Target, a bacterial type II toxin-antitoxin system toxin of the RelE/ParE family: MKPVHFVGSSREDLRELPESVQETSGFQLFKVQQGKEPDDWKPMPTVGAGVQEIRVREASGAYRVFYVAKFQEAVYVLHVFEKRSQKTA

Starting nanobody (VHH): QVQLVESGGRLVQTGGSLRLSCAASGDTDNIAFMGWFRQAPGKEREFVAAISWKRGTTYYADSVAGRFTISRDNAKNTVALQMNSLKPEDTAIYYCAANVWIDDNTWRVYWGQGTQVTVSS

Backbone model:
């Protein structure tokens, strides 16, 4: 089972989110390590080839984890952030 | 940096119960999750259950939900799996796993050596 590597500021960005979001994101990445899909994800080809986003929604907000898993040596986490949405329902 | 030792696997009858235990030693301050996987003969290793170390949130595979319960003792760095209503298809080697921060930017999975559970008809 390949490790997860956090690149750039992604580890620090994750650490600043609510602990429940950190755990949920962590478990979704654990599923990716197993070769499984996250519960709620989308491809992000505009960010890069093979980039996908994990979508985490909690009472505190909506959160995104951008990752790539196509490499054999590791899963790479590229970005972690809270989505600031202005869209009307 | 983390060593995992499982115990408690044995032969049990269909409908029976069994409790597995896993003790973690070494650099245990950075455990994010602990859990259980299993591997039946001729099959791939599959997820059974996990628990988040800090908050105690539990996760289960659909095949065991309602029958198995994962629990932790952070003071002793142990995780247990209570297995009820056992079926022959639960027969497998059960592996303890820990997902551990090995540095500021990397976490990886450590494995125990496994404990055999056999459920007879």
């Amino acid at each position: 089972m390949k490790p997860v590597h956090f690149v750039g500021s992604s580890r620090e960005d994750l650490r600043e989110l609510p602990e429940s979001v950190q755990e949920t994101s962590g478990f979704q990445l654990f599923k990716v390590q197993q070769g499984k899909e996250p519960d709620d994800w989308k491809p992000m080809p505009t960010v890069g080839a093979g980039v996908q986003e994990i979508r985490v929604r909690e009472a505190s907000g909506a959160y995104r984890v951008f990752y790539v898993a196509k490499f054999q040596e590791a899963v790479y986490v590229l970005h972690v952030f809270e989505k600031r949405s202005q869209k009307t329902a | 940096q983390v060593q995992l030792v499982e115990s408690g696997g044995r032969l049990v009858q269909t409908g029976g119960s069994l409790r597995l235990s896993c003790a973690a030693s070494g650099d245990t301050d950075n455990i994010a999750f602990m859990g259980w996987f299993r591997q039946a003969p001729g099959k791939e290793r599959e997820f059974v259950a996990a628990i988040s170390w800090k908050r105690g949130t539990t996760y289960y595979a659909d095949s065991v939900a309602g029958r198995f319960t994962i629990s932790r003792d952070n003071a002793k760095n142990t995780v247990a799996l209570q297995m009820n209503s056992l079926k022959p298809e639960d027969t497998a080697i059960y592996y303890c796993a820990a997902n551990v921060w090995i540095d500021d930017n990397t976490w990886r999975v450590y494995w125990g050596q496994g404990t055999q559970v056999t459920v007879s008809s």

The site on the target spans a helical face from Glu19 to Gln34, helical Arg11 and Arg15, the Val4–Phe6 strand, and loop residues Met1, Pro3 and Lys36. Both chains are numbered sequentially, without an antibody numbering scheme. All structures and outcomes here are computed from models of the interface, not measured. Each variant is compared with the reference, the best design up to that point, initially the starting nanobody.

The first variant carries Y59V in CDR2, where Tyr59 packs against the target's Phe27. It is a much poorer predicted binder. Val59 still reaches Phe27, but the binder's Phe47 no longer does, suggesting that a small branched side chain cannot sustain this aromatic cluster.

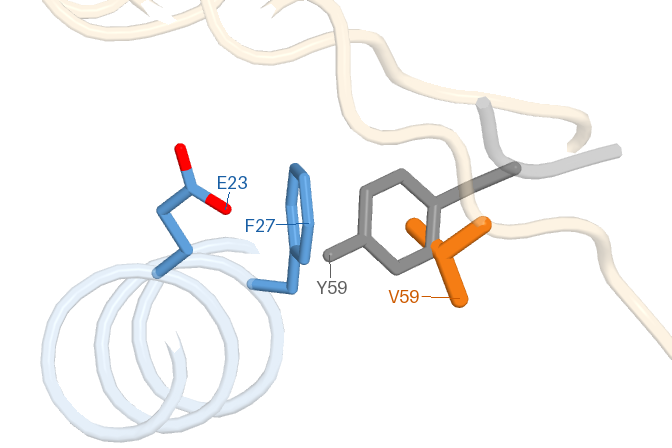
Y59V beside target Glu23 and Phe27, with the old side chain gray, the new one orange and target residues blue. In every panel, a dashed line is a polar contact in that particular model; the text counts only contacts that most of the models share.

The next combines F33L, S52R, Y59R and N105G. Phe33 in CDR1 lies against target Glu23, Gly26 and Phe27, Ser52 hydrogen-bonds to Glu23, Tyr59 meets Phe27, and Asn105 in CDR3 pairs backbone to backbone with Phe6. The variant comes out far behind in the prediction. No reliable binding mode emerges, so contacts cannot explain the loss.

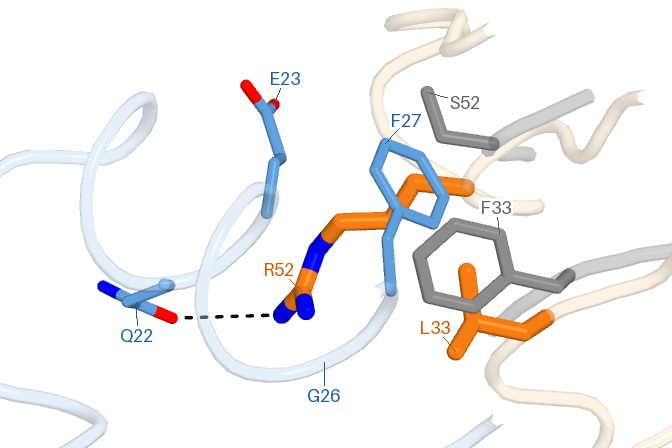
F33L and S52R with target Gln22, Glu23, Gly26 and Phe27.

S52A, Y59D, N105D and R108T alter three of the same positions, plus Arg108, which grazes target Pro3 and Gln33. The modelled interaction gets much weaker. Ala52 cannot hydrogen-bond to Glu23, and the binder's Phe47 again leaves Phe27, while Asp105 keeps its backbone pairing. A carboxylate at 59 probably suits the target's aromatic ring poorly, though its effect is not isolated.

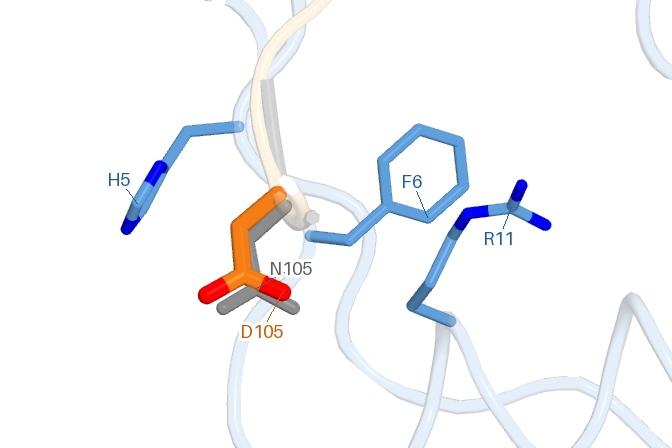
N105D with target His5, Phe6 and Arg11.

K54R and N99Q change a CDR2 lysine salt-bridged to target Glu19 and a CDR3 asparagine hydrogen-bonded to Gln33. This pair is computed to be favorable and enters the reference. Arg54 keeps the salt bridge. Gln99, one methylene longer, retains Gln33 while also bonding to the Gly26 backbone and touching Phe30, which binder residues Phe33, Ala50 and Ala97 now contact too. The extra reach plausibly helps, but the two substitutions are not tested apart.

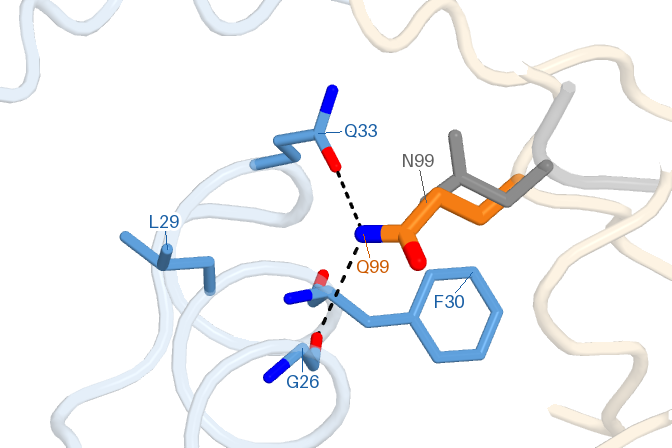
N99Q with target Gly26, Leu29, Phe30 and Gln33.

N105K replaces the asparagine whose backbone pairs with target Phe6. Predicted binding is essentially unchanged, and the reference stays. Lys105 preserves the pairing, which needs no particular side chain, and adds a hydrogen bond to the target's Gly8 backbone without evident benefit.

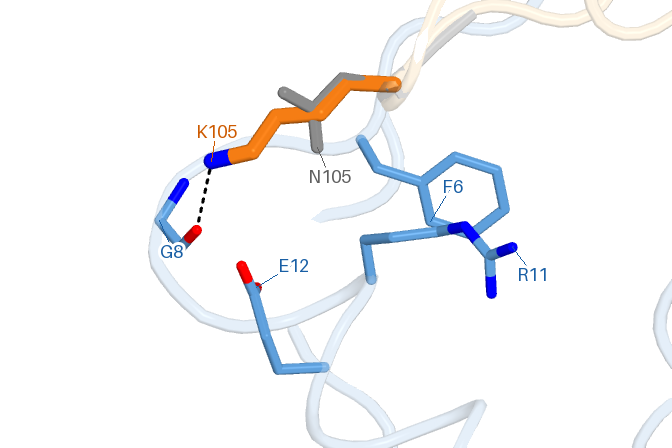
N105K with target Phe6, Gly8, Arg11 and Glu12.

F33L and N105T revisit that position along with Phe33, which now covers target Glu23, Gly26, Phe27 and Phe30. The variant comes out level in the prediction. Leu33 touches only the two phenylalanines, while Thr105 keeps the pairing and reaches Arg11. Either both changes are tolerated or they offset each other.

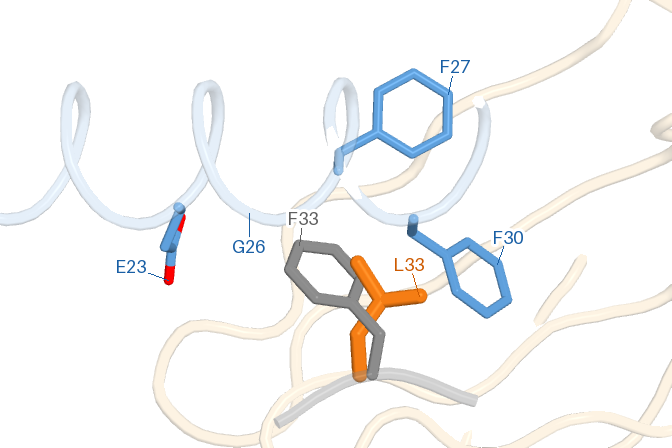
F33L with target Glu23, Gly26, Phe27 and Phe30.

Y59R and V109F replace the tyrosine on target Phe27 and a CDR3 valine resting on Phe30 and Gln33. The result is expected to be a far weaker binder. Arg59 gains a hydrogen bond to Thr24, but the binder's Phe33 and Ala50 lose Phe27, and Phe109 trades Gln33 for Met1. Disturbed packing around Phe27 is a likely contributor.

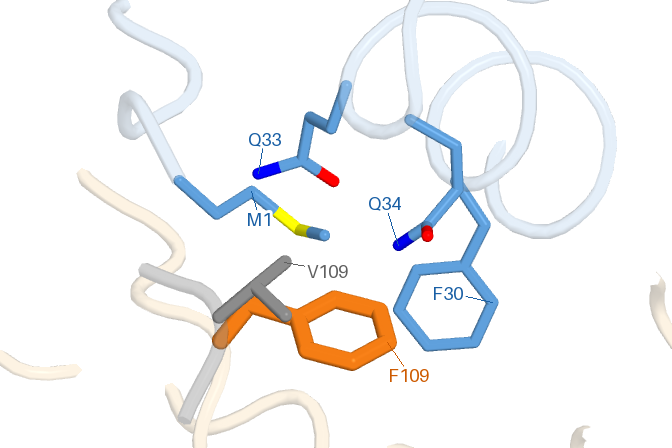
V109F with target Met1, Phe30, Gln33 and Gln34.

Y59H, D104N, N105I and T106D alter Tyr59, on target Phe27, and three CDR3 residues that hydrogen-bond to Arg11, Phe6 and His5, respectively. The set is computed to be strongly unfavorable. His59 still touches Phe27 and Asp106 holds His5, but the backbone bonds from 104 and 105 disappear and three binder residues lose Phe30. A loosened loop and the smaller, more polar ring could both contribute.

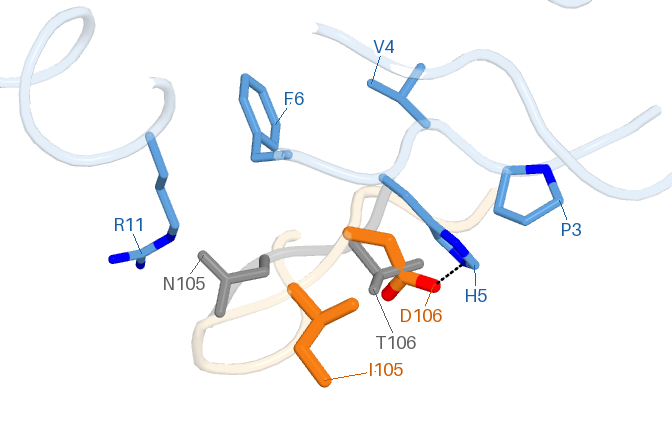
T106D and N105I with target Pro3, Val4, His5, Phe6 and Arg11.

F33L, R55G, Y59Q and V109I change three residues covering the target's Phe27 and Phe30 region, plus Arg55, which lies along Glu19, Ser20 and Glu23 and forms a salt bridge with the last. The modelled interaction weakens sharply. Gly55 offers only a backbone bond to Glu23, the binder's Phe47 loses Phe27, and framework contacts with target Lys36 vanish. Removing the side chain at 55 and the ring at 59 may both be costly.

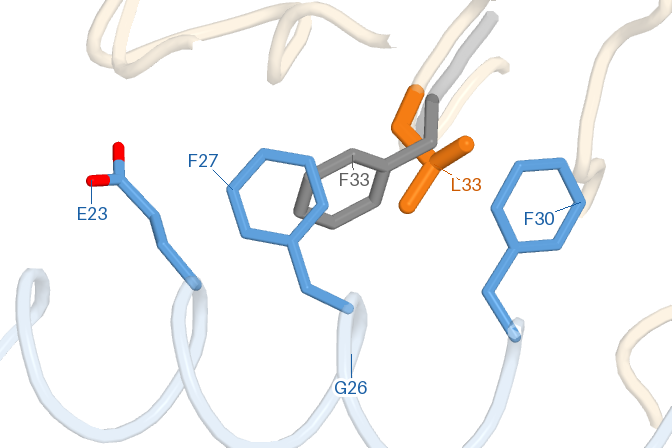
F33L with target Glu23, Gly26, Phe27 and Phe30.

Another variant carries G35I, S52L, R55M and W107S. Gly35 barely reaches target Phe30, Ser52 and Arg55 engage Glu23, and Trp107 pairs with the Val4 backbone while packing against Val4, Phe6, Gly26 and Leu29. The prediction shows little change, so none is kept. Ser107 retains only the backbone pairing, Leu52 and Met55 replace polar side-chain interactions with packing alone, and Ile35 settles on Phe30. New packing may balance the losses, or the indole and salt bridge may matter less than they appear to.

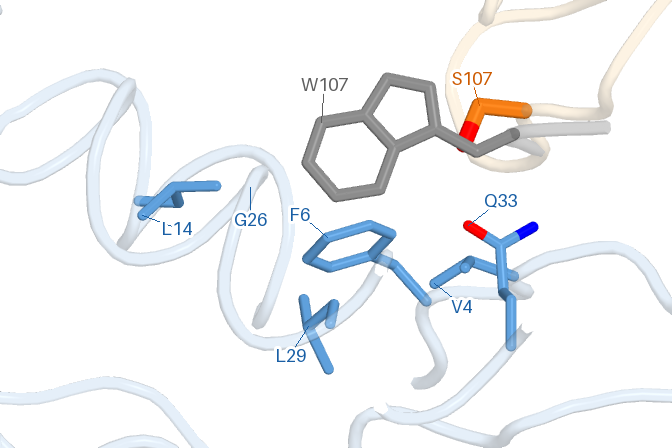
W107S with target Val4, Phe6, Leu14, Gly26, Leu29 and Gln33.

Y59A cuts the tyrosine on target Phe27 back to a methyl group. This is a much poorer predicted binder. Ala59 remains in contact, but binder Phe47 loses Phe27 and Ala97 loses Phe30. As with valine, the missing ring seems to unsettle neighboring packing.

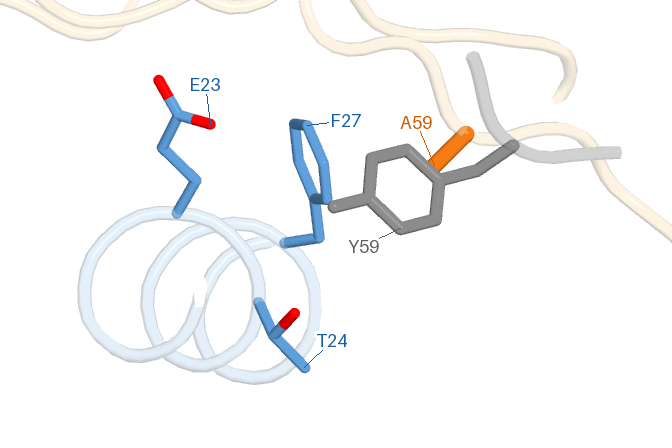
Y59A with target Glu23, Thr24 and Phe27.

Y59M and R108H replace the same tyrosine and the arginine that skims target Pro3 and Gln33. The variant falls far behind in the prediction. Met59 touches Phe27, whereas His108 makes no lasting contact. Since Arg108 is peripheral, the likelier cause is that a flexible hydrophobic chain cannot stand in for a flat ring.

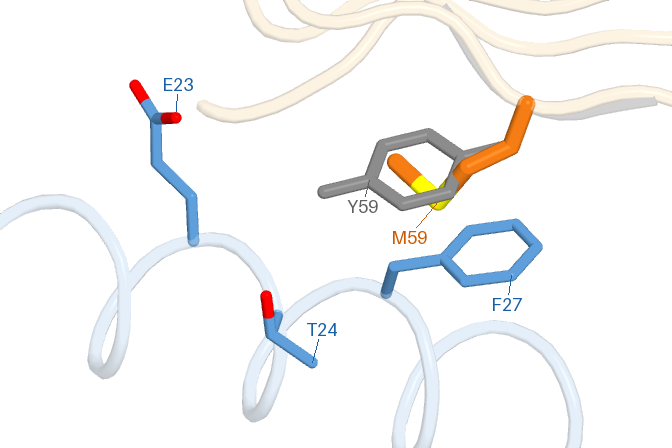
Y59M with target Glu23, Thr24 and Phe27.

W107L replaces the tryptophan lying among target Val4, Phe6, Gly26 and Leu29. It is expected to be a stronger binder and becomes the reference. Leu107 keeps the backbone bonds to Val4 and Gln33 but packs only on Phe6. The reduced contact does not explain the gain; perhaps leucine fits between strand and helix with less strain.

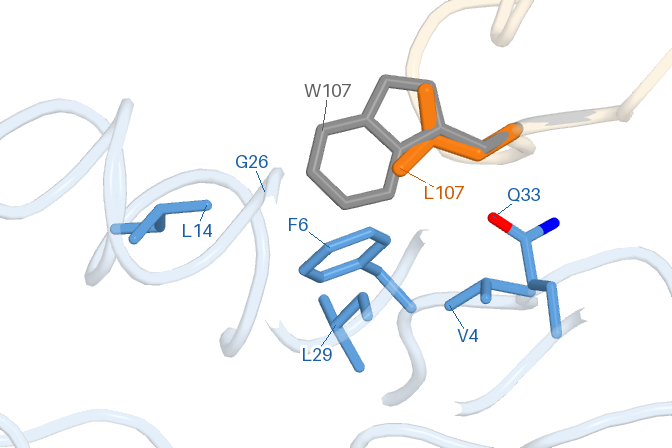
W107L with target Val4, Phe6, Leu14, Gly26, Leu29 and Gln33.

I102V shortens a CDR3 residue with no persistent target contact. The substitution is computed to be neutral and is not retained. Val102 likewise stays clear of the target, which probably accounts for the tolerance.

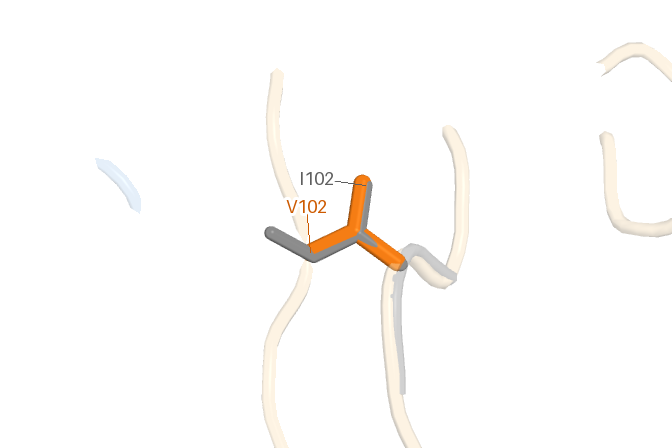
I102V, with no target residue near enough to draw.

R55G, N105D, R108P and V109L change residues that respectively meet target Glu19, Ser20 and Glu23, pair with Phe6, brush Gln33, and rest on Phe30 and Gln33. The modelled interaction becomes much weaker. The salt bridge from 55, the Phe6 pairing and the framework contacts with Lys36 are lost. Asp105 kept that pairing in an earlier variant, so Pro108 or the bulkier Leu109 may be displacing the loop.

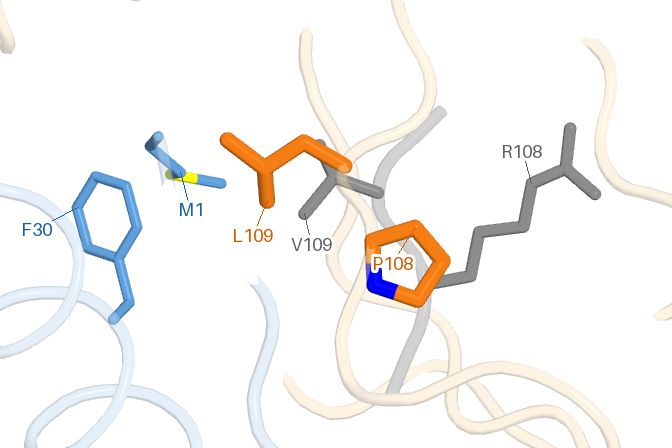
V109L and R108P with target Met1 and Phe30, the old binder superimposed on the new pose.

In A32F, F33H, Y59F and D103S, Ala32 and Asp103 have no stable target contacts, Phe33 covers the helix from Glu23 to Phe30, and Tyr59 meets Phe27. The variant comes out ahead in the prediction and becomes the reference. Phe32 adds packing on Glu23 and Gly26, His33 preserves the coverage and hydrogen-bonds to the Glu23 backbone, and Phe59 touches Thr24 as well as Phe27. Ser103 stays off the interface. Fuller coverage of the helix is a plausible reason, although no single substitution can be credited.

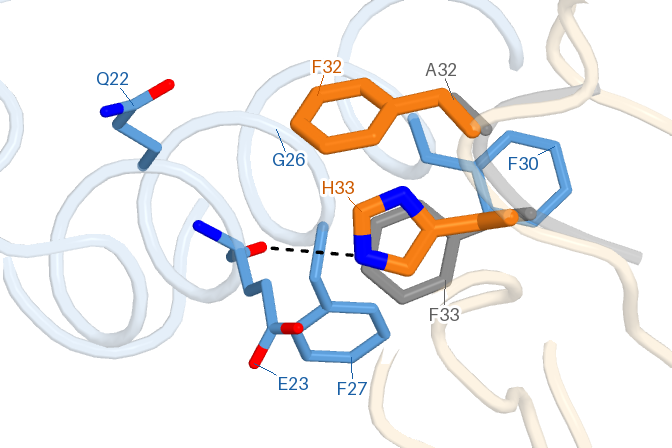
F33H and A32F with target Gln22, Glu23, Gly26, Phe27 and Phe30.

This last reference is the best design overall. It carries A32F, F33H, K54R, Y59F, N99Q, D103S and W107L, and is a far better predicted binder than the start, with a confidently modelled interface.

Final nanobody: QVQLVESGGRLVQTGGSLRLSCAASGDTDNIFHMGWFRQAPGKEREFVAAISWRRGTTFYADSVAGRFTISRDNAKNTVALQMNSLKPEDTAIYYCAAQVWISDNTLRVYWGQGTQVTVSS

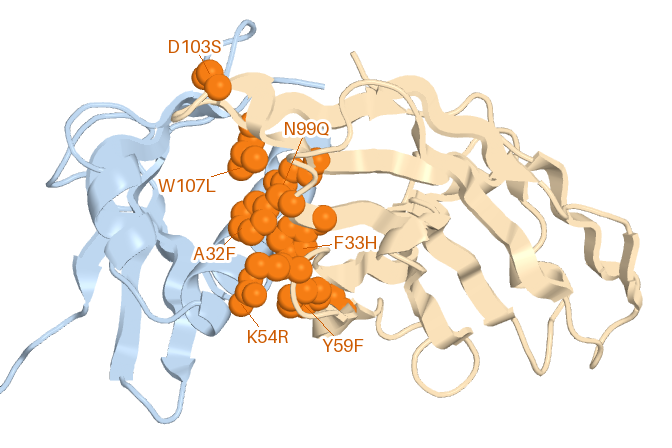
The final complex, with the target pale blue, the binder pale orange and side chains that differ from the start as orange spheres.

The predictions favor close packing around the target's Phe27 and Phe30. The clearest preference is for tyrosine or phenylalanine at binder position 59, since every variant with another residue there falls far behind. The best model also has rings at 32 and 33 against the helix, glutamine at 99 bridging Gly26 and Gln33, and arginines at 54 and 55 facing Glu19 and Glu23, although methionine at 55 is tolerated in one combination. Along the target's strand, the predictions favor intact backbone pairing from 105 and 107, with latitude in the side chain at 105 and leucine over tryptophan at 107. Glycine at 55, proline at 108 and residues larger than valine at 109 appear only in strongly unfavorable combinations and are best avoided, though none is tested alone.